User: The target is a bacterial four helix bundle protein.

Target sequence: MKELSFGFALRVVKLCRFLEKEKKEYVLSRQLLKSGTAIGALIREAQQAESRADFIHKLSIALKEAHETEYWIDLLYQSQLIEKKGYESIKSTKNRRDNG

Starting antibody Fv, with heavy (HC) and light (LC) chains each numbered sequentially: VH: QVQLVQSGAEVKKPGSSVKVSCKASGGSTEDDFIHWVRQAPGQGLEWMGIIFPVFLEHYYNQRFKGRVTITADESTSTAYMELSSLRSEDTAVYYCARHDLNSDDEPVLSVWGQGTLVTVSS VL: DIVMTQTPLSLSVTPGQPASISCRSSQSFLSKKRDTDVHWYLQKPGQSPQLLIYEVKSKASGVPDRFSGSGSGTDFTLKISRVEAEDVGVYYCMQDSPYFETFGQGTKLEIK

Predicted starting complex, target first:
Amino acid sequence: MKELSFGFALRVVKLCRFLEKEKKEYVLSRQLLKSGTAIGALIREAQQAESRADFIHKLSIALKEAHETEYWIDLLYQSQLIEKKGYESIKSTKNRRDNG
Amino acid sequence: QVQLVQSGAEVKKPGSSVKVSCKASGGSTEDDFIHWVRQAPGQGLEWMGIIFPVFLEHYYNQRFKGRVTITADESTSTAYMELSSLRSEDTAVYYCARHDLNSDDEPVLSVWGQGTLVTVSS
Amino acid sequence: DIVMTQTPLSLSVTPGQPASISCRSSQSFLSKKRDTDVHWYLQKPGQSPQLLIYEVKSKASGVPDRFSGSGSGTDFTLKISRVEAEDVGVYYCMQDSPYFETFGQGTKLEIK
């Protein structure tokens, strides 16, 4: 699980660099970077939770960040700032549900 | 209307393991926490652990740490609880219960499965 | 560890009369949070537990108005203004603690 969320964070970083370098898009890129990398960080915090309440809280925030990330990715695609191939690749990685 | 349907009753020998399933149906439960709670005959409720299937993250009651394994299969909307090294004291009804995130993220067990009787006898 | 102590453990009530069940925690919630995490469940004979009251006083969906919850700090109360035959079962308070969920030992409600 850690590896999947970290792998997603790396793909977000790469996408943000593309947006900055090739599309000169800095505002949406910053939002995507923040929300997209927060997911894995919060999951790591939940694994070291002090309590069940802390565990639930951290993962609930991680879920909200995942929904925000999906919103930014969808917005970037609908704004034609990313192509369908890249969109489908990053959406698949974020939405992957496996027991890895 | 979300429903939780559990696997059937089991009879087990001491030292073996049991794996109880909990399948969600009648709605989306992908954003919900699933809890496991047991009830020994004539006793109260004892919380065992929790899983968040979206991220496959779990948290166990320390009393069961090392013996309990909680997992989930997102493709079938099914959570599992496995208890190993069974003892006669583990004879109980095992429940799964759903934590409804729409209730302001409080750990409220709003929907319960029907229960699975596990009997451990020699 | 937080211990939730229920009183009484058994309650026999004439139909139409009120009932009151107390739940006391070993730790105060006021010094940590005002939004307490005490909940109430009813387990009818032969059934799974069902949520009645969450967060001290909020009624779950479909719960009749005769049920109410109150309390703060270490003391919490479930009240039934007029007990009906369908209210028979075991009532549990539950505290969501920083470490694990803690259920009270239960209060069995019977009809006289």

Expert: All structures and binding effects here come from predictions of the complex, not from measurements.

User: What does HC Y59E do?

Expert: HC Tyr59 rests against target Ser51, Arg52 and Phe55. The predicted effect is strongly negative. The variant has no reliable pose, but a charged side chain probably cannot replace the ring's packing, even beside an arginine.

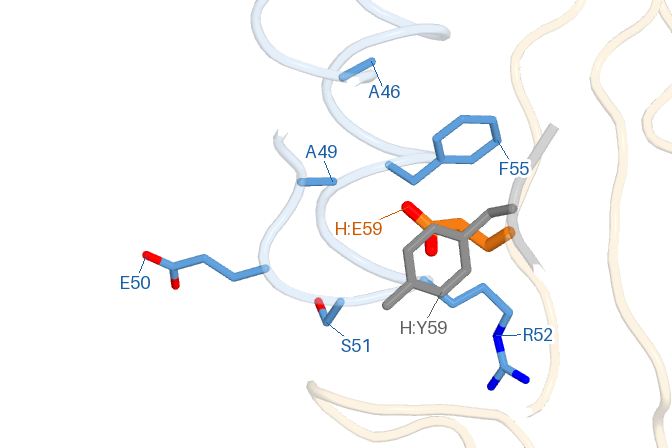
HC Y59E laid onto the earlier pose, with the old side chain gray, the new one orange and target residues, including Ser51, Arg52 and Phe55, blue. The close-ups each come from a single predicted structure, whose polar contacts are dashed; some don't hold up in repeat predictions, and the text doesn't count them.

User: And HC E57M?

Expert: HC Glu57 contacts target Ile43, Phe55 and Leu59 and hydrogen-bonds to Gln47. Methionine has a strongly negative predicted effect, leaving the pose uncertain. It could suit the hydrophobic neighbours, so the lost polar bond may be the problem.

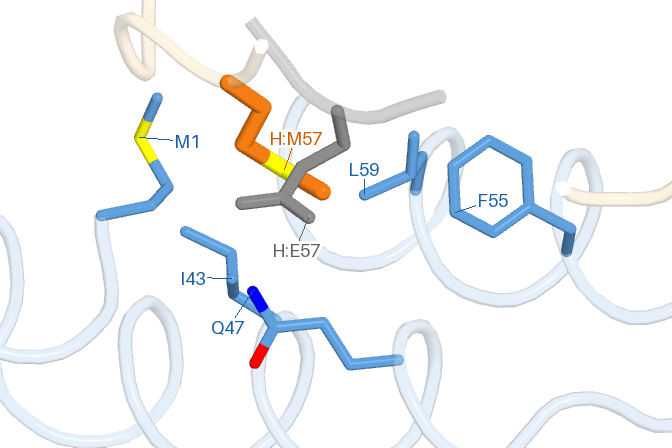
HC E57M with target Ile43, Gln47, Phe55 and Leu59.

User: What about HC F33I with LC Y99E?

Expert: HC Phe33 covers target Phe55, Ile56 and Leu59, while LC Tyr99 grazes target Ser51 and Arg52. Together the changes are negative in the prediction, with no dependable pose. Isoleucine may cover the hydrophobic patch less well, though either change could be responsible.

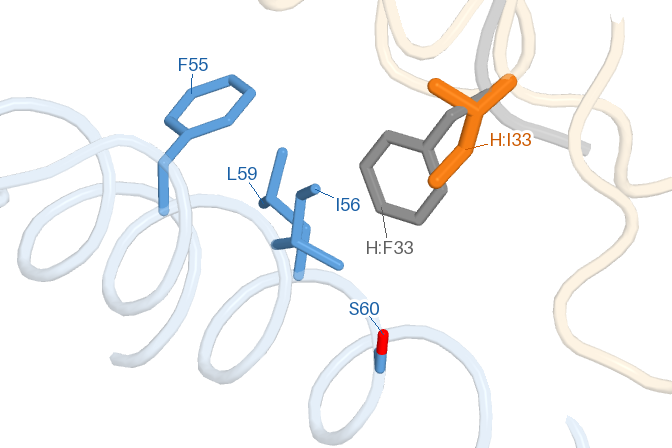
HC F33I with target Phe55, Ile56 and Leu59.

User: How do HC F33D and HC F55L fare?

Expert: Alongside HC Phe33, this replaces HC Phe55, which sits against target Ile39, Ile43, Ala62 and Leu63. The predicted effect is large and negative. No trustworthy pose emerges; putting a charge against one hydrophobic patch and shrinking the contact with another are both plausible costs.

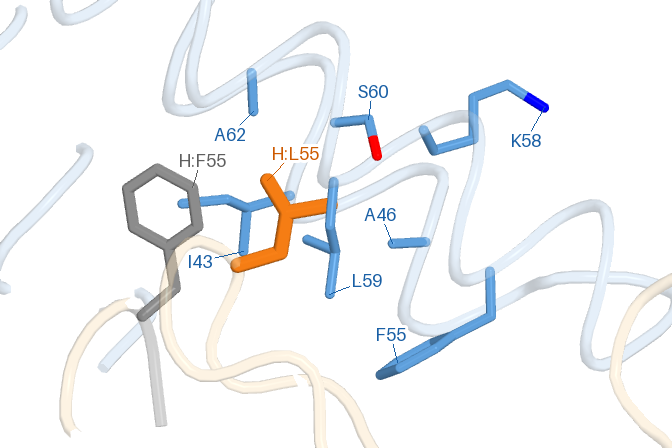
HC F55L laid onto the earlier pose, near target Ile43, Leu59 and Ala62.

User: And HC F33L with HC L101G?

Expert: HC Phe33 again gives up its ring, and HC Leu101 only brushes target Ser60 and Leu63. The prediction is negative, and the pose is unresolved. Hydrophobicity alone may be insufficient at HC position 33, or glycine may loosen CDR-H3.

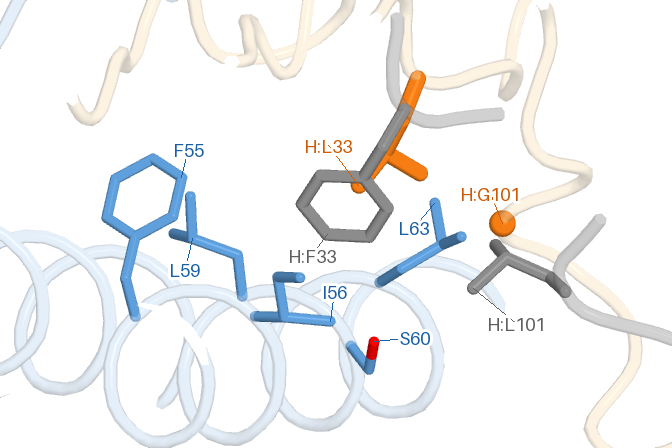
HC F33L and L101G with target Phe55, Ile56, Leu59, Ser60 and Leu63.

User: What happens with HC F52W?

Expert: HC Phe52 lies against target Leu59 and Leu63. This change alone has a strongly negative predicted effect. Without a reliable pose the reason is tentative, but the larger indole may not fit against the helix.

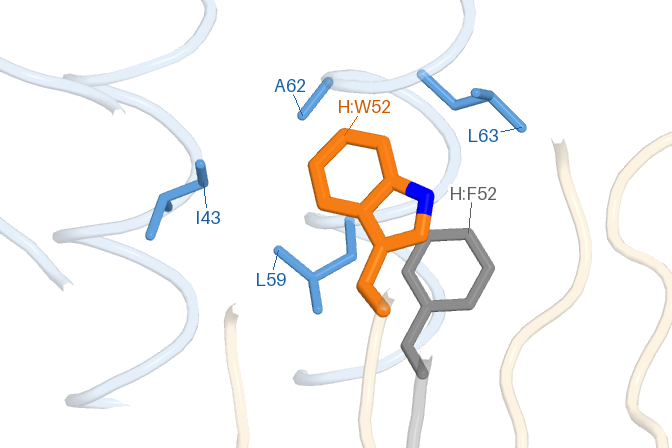
HC F52W with target Ile43, Leu59, Ala62 and Leu63.

User: What about HC F55I with HC Y59F?

Expert: HC Phe55 occupies the patch around target Ile43 and Ala62, and HC Tyr59 meets target Ser51, Arg52 and Phe55. The pair comes out strongly negative in the prediction, with no settled pose. Ring shape at the first position or the hydroxyl at the second may matter; this variant cannot separate them.

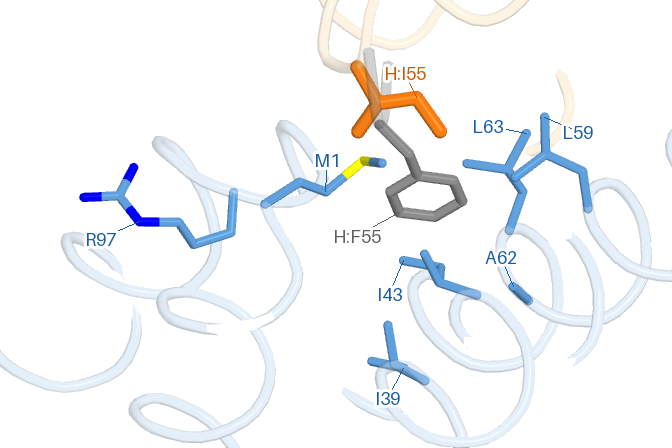
HC F55I with target Ile39, Ile43, Ala62 and Leu63.

User: And HC V54R with LC E101D?

Expert: HC Val54 skims target Leu63, and LC Glu101 forms a salt bridge with target Arg52. The predicted effect is positive, so this variant replaces the starting design as the current lead. HC Arg54 packs against target Leu63, despite the like charge of target Lys94 nearby. LC Asp101 keeps the salt bridge, and LC Tyr99 gains contact with target Ser51. Arginine's long aliphatic stem may supply useful reach, though the shorter acid could also contribute.

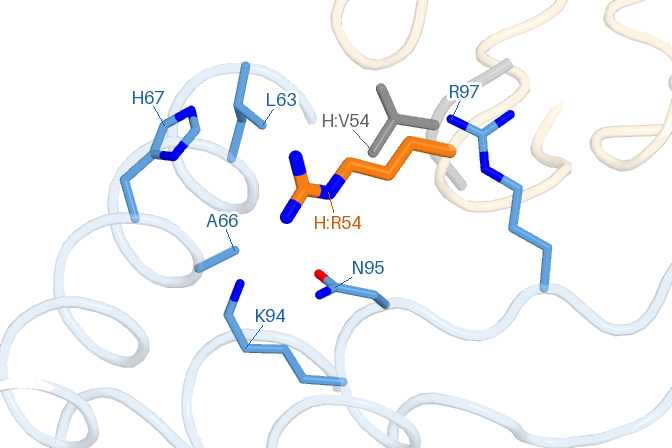
HC V54R with target Leu63, His67 and Lys94.

User: What do HC P53D and LC S97N do?

Expert: HC Pro53 has only marginal contact with target Arg97, as does LC Ser97 with target Arg52. Against the current lead, the predicted effect is strongly negative, and no pose is convincing. Such light contacts do not explain it; perhaps proline holds CDR-H2 in shape.

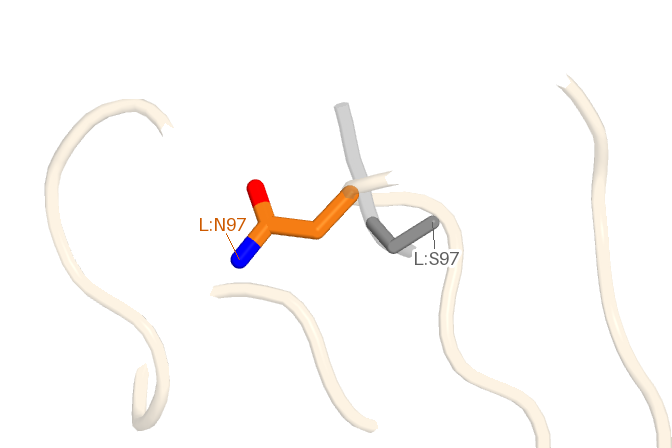
LC S97N, with no target residue close enough to draw.

User: How about HC D31E?

Expert: In the current lead, HC Asp31 contacts target Leu63 and hydrogen-bonds to target His67. The change is positive in the prediction and is carried forward. Glutamate keeps both interactions, while HC Arg54 loses its packing on target Leu63 and LC Pro98 loses backbone-to-backbone bonds with target Arg52 and Ala53. The contacts do not explain the gain, though the extra methylene may ease the reach to His67.

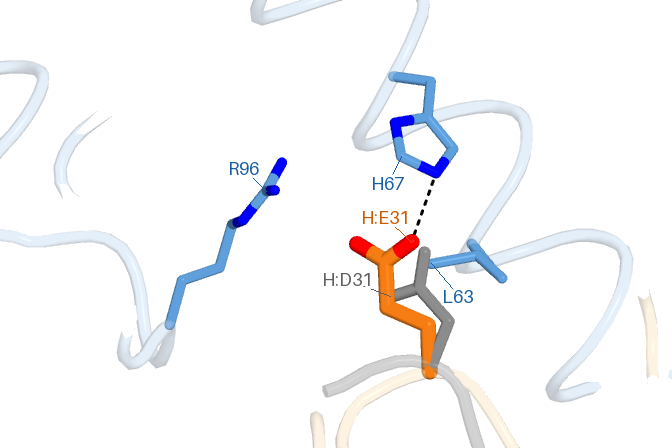
HC D31E with target Leu63, His67 and Arg96.

User: And HC F33I with LC T102Q?

Expert: HC Phe33 spans target Phe55, Ile56 and Leu59, and LC Thr102 touches target Arg52. Here the predicted effect is negative. HC Ile33 reaches only Ile56, and LC Gln102 makes no lasting contact, although HC Ile50 picks up Arg52. Reduced coverage of the hydrophobic patch would fit all the replacements of HC Phe33, but each comes with a second change.

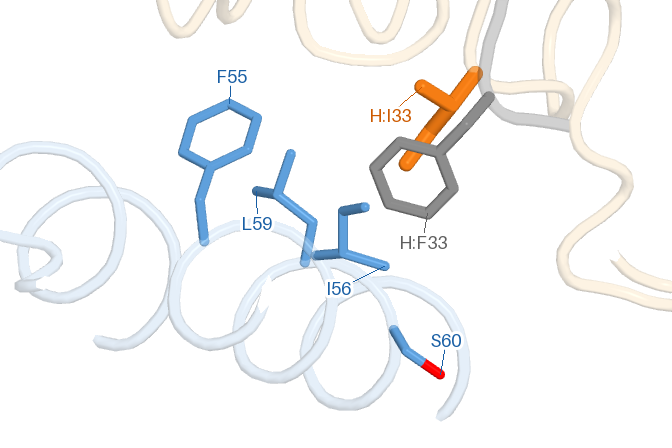
HC F33I with target Phe55, Ile56, Leu59 and Ser60.

User: What about HC H58K with HC V108Q?

Expert: HC His58 grazes target Phe55, and HC Val108 has no consistent target contact. A positive predicted effect makes this the current lead. Neither new side chain engages the target steadily, but the pose shifts. HC Arg54 regains target Leu63, and HC Phe55 adds target Leu59 and Ala66. Meanwhile HC Trp47 leaves target Arg52, and HC Ile50 leaves target Phe55 and Ile56. The benefit is probably indirect and cannot be assigned to either change.

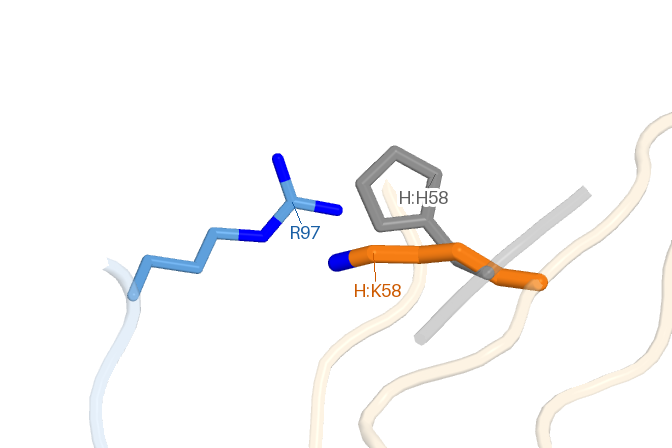
HC H58K near target Arg97, with the old binder laid onto the new pose.

User: How do HC E31D and HC S103N fare?

Expert: HC Glu31 contacts target Leu63 and bonds to His67, whereas HC Ser103 has no regular partner on the target. The prediction is negative. HC Asp31 keeps Leu63 but loses the hydrogen bond, and HC Asn103 stays unengaged. Together with the isolated D31E result, this suggests that the longer acid fits better.

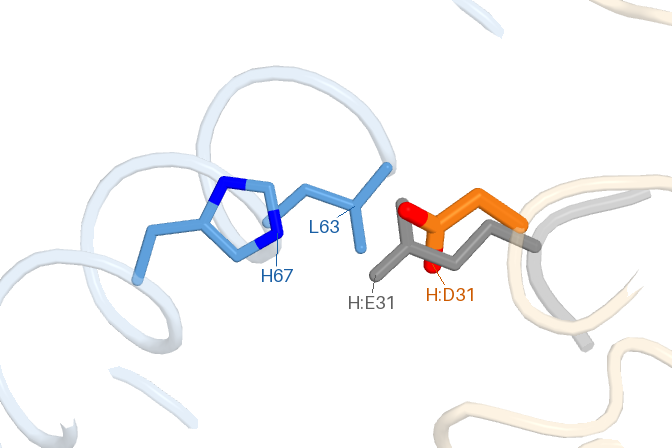
HC E31D with target Leu63 and His67.

User: And HC E31L with HC I50W?

Expert: HC Glu31 holds those same contacts, and HC Ile50 now only brushes target Arg52. This combination has a negative predicted effect. HC Leu31 disengages, while HC Trp50 meets target Phe55. Other contacts appear, including HC His99 with target Ile56 and LC Arg34 with target Glu50. However, HC Glu57 stops packing against target Gln47, HC Tyr59 leaves target Phe55, and HC Glu74 loses a hydrogen bond to target Asn95. The missing bond to target His67, or tryptophan crowding its neighbours, may outweigh the gains.

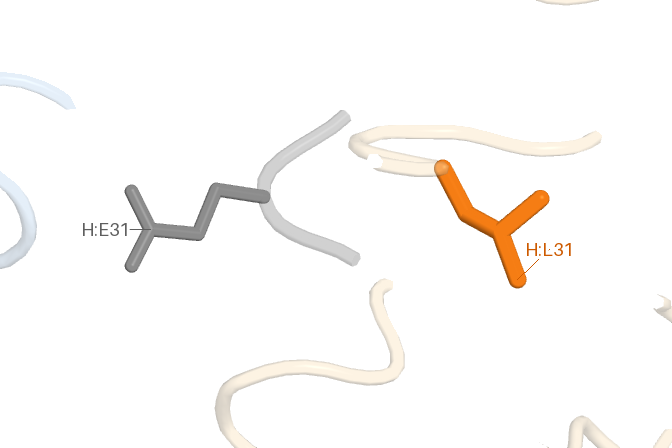
HC E31L, with the old binder laid onto the new pose and no target residue close enough to draw.

User: What do HC F52L and LC P98G do?

Expert: HC Phe52 rests on target Leu59 and Leu63. LC Pro98 lies along target Ala49, Glu50 and Ser51, with a backbone hydrogen bond to Arg52. The predicted effect is positive, and both changes join the current lead. HC Leu52 keeps both leucine contacts, while LC Gly98 only skims the target.

The pose shifts, bringing HC His35, Trp47 and Ile50 against target Arg52. HC Arg54 loses a salt bridge to target Glu70, and HC Phe55 gives up target Leu59 and Ala66. A smaller hydrophobe or a more flexible CDR-L3 may let the antibody settle around Arg52.

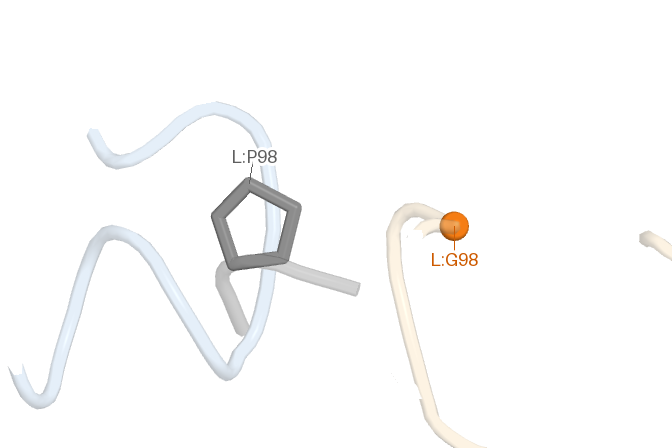
LC P98G, with the old binder laid onto the new pose and no target residue near enough to show.

User: Which design is best overall, and what does this target want?

Expert: The best carries HC D31E, F52L, V54R, H58K and V108Q, plus LC P98G and E101D. Relative to the start, the predicted effect is strongly positive, and the interface is modelled with confidence.

Its sequence: VH: QVQLVQSGAEVKKPGSSVKVSCKASGGSTEEDFIHWVRQAPGQGLEWMGIILPRFLEKYYNQRFKGRVTITADESTSTAYMELSSLRSEDTAVYYCARHDLNSDDEPQLSVWGQGTLVTVSS VL: DIVMTQTPLSLSVTPGQPASISCRSSQSFLSKKRDTDVHWYLQKPGQSPQLLIYEVKSKASGVPDRFSGSGSGTDFTLKISRVEAEDVGVYYCMQDSGYFDTFGQGTKLEIK

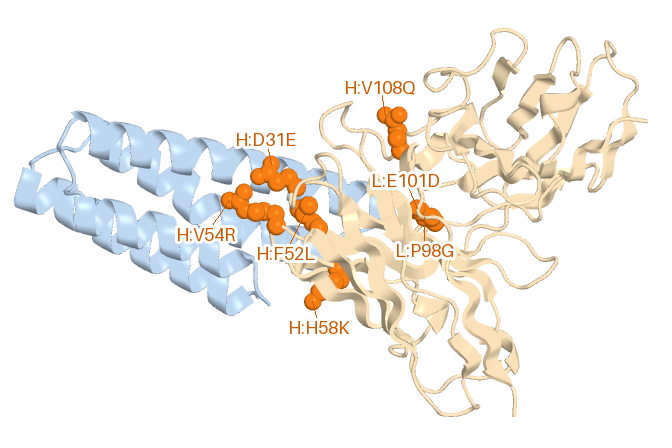
The whole final complex, with the target pale blue, the binder pale orange and side chains that differ from the start as orange spheres.

The predictions favor close hydrophobic coverage of the target's helices. That means a phenylalanine at HC position 33 over target Phe55, Ile56 and Leu59, and another at HC position 55 against target Ile39, Ile43, Ala62 and Leu63, though the evidence for both comes from paired changes. HC position 52 accommodates leucine or phenylalanine.

Around this core, they favor specific polar partners: HC Glu31 for target His67, HC Glu57 for target Gln47, and the acids LC Asp96 and Asp101 for target Arg52, with HC Tyr59 packed alongside. They argue against tryptophan at HC position 52, methionine in place of HC Glu57 and glutamate in place of HC Tyr59. Less certainly, they also discourage shrinking HC Phe33 or Phe55, and altering HC Pro53 and LC Ser97 together.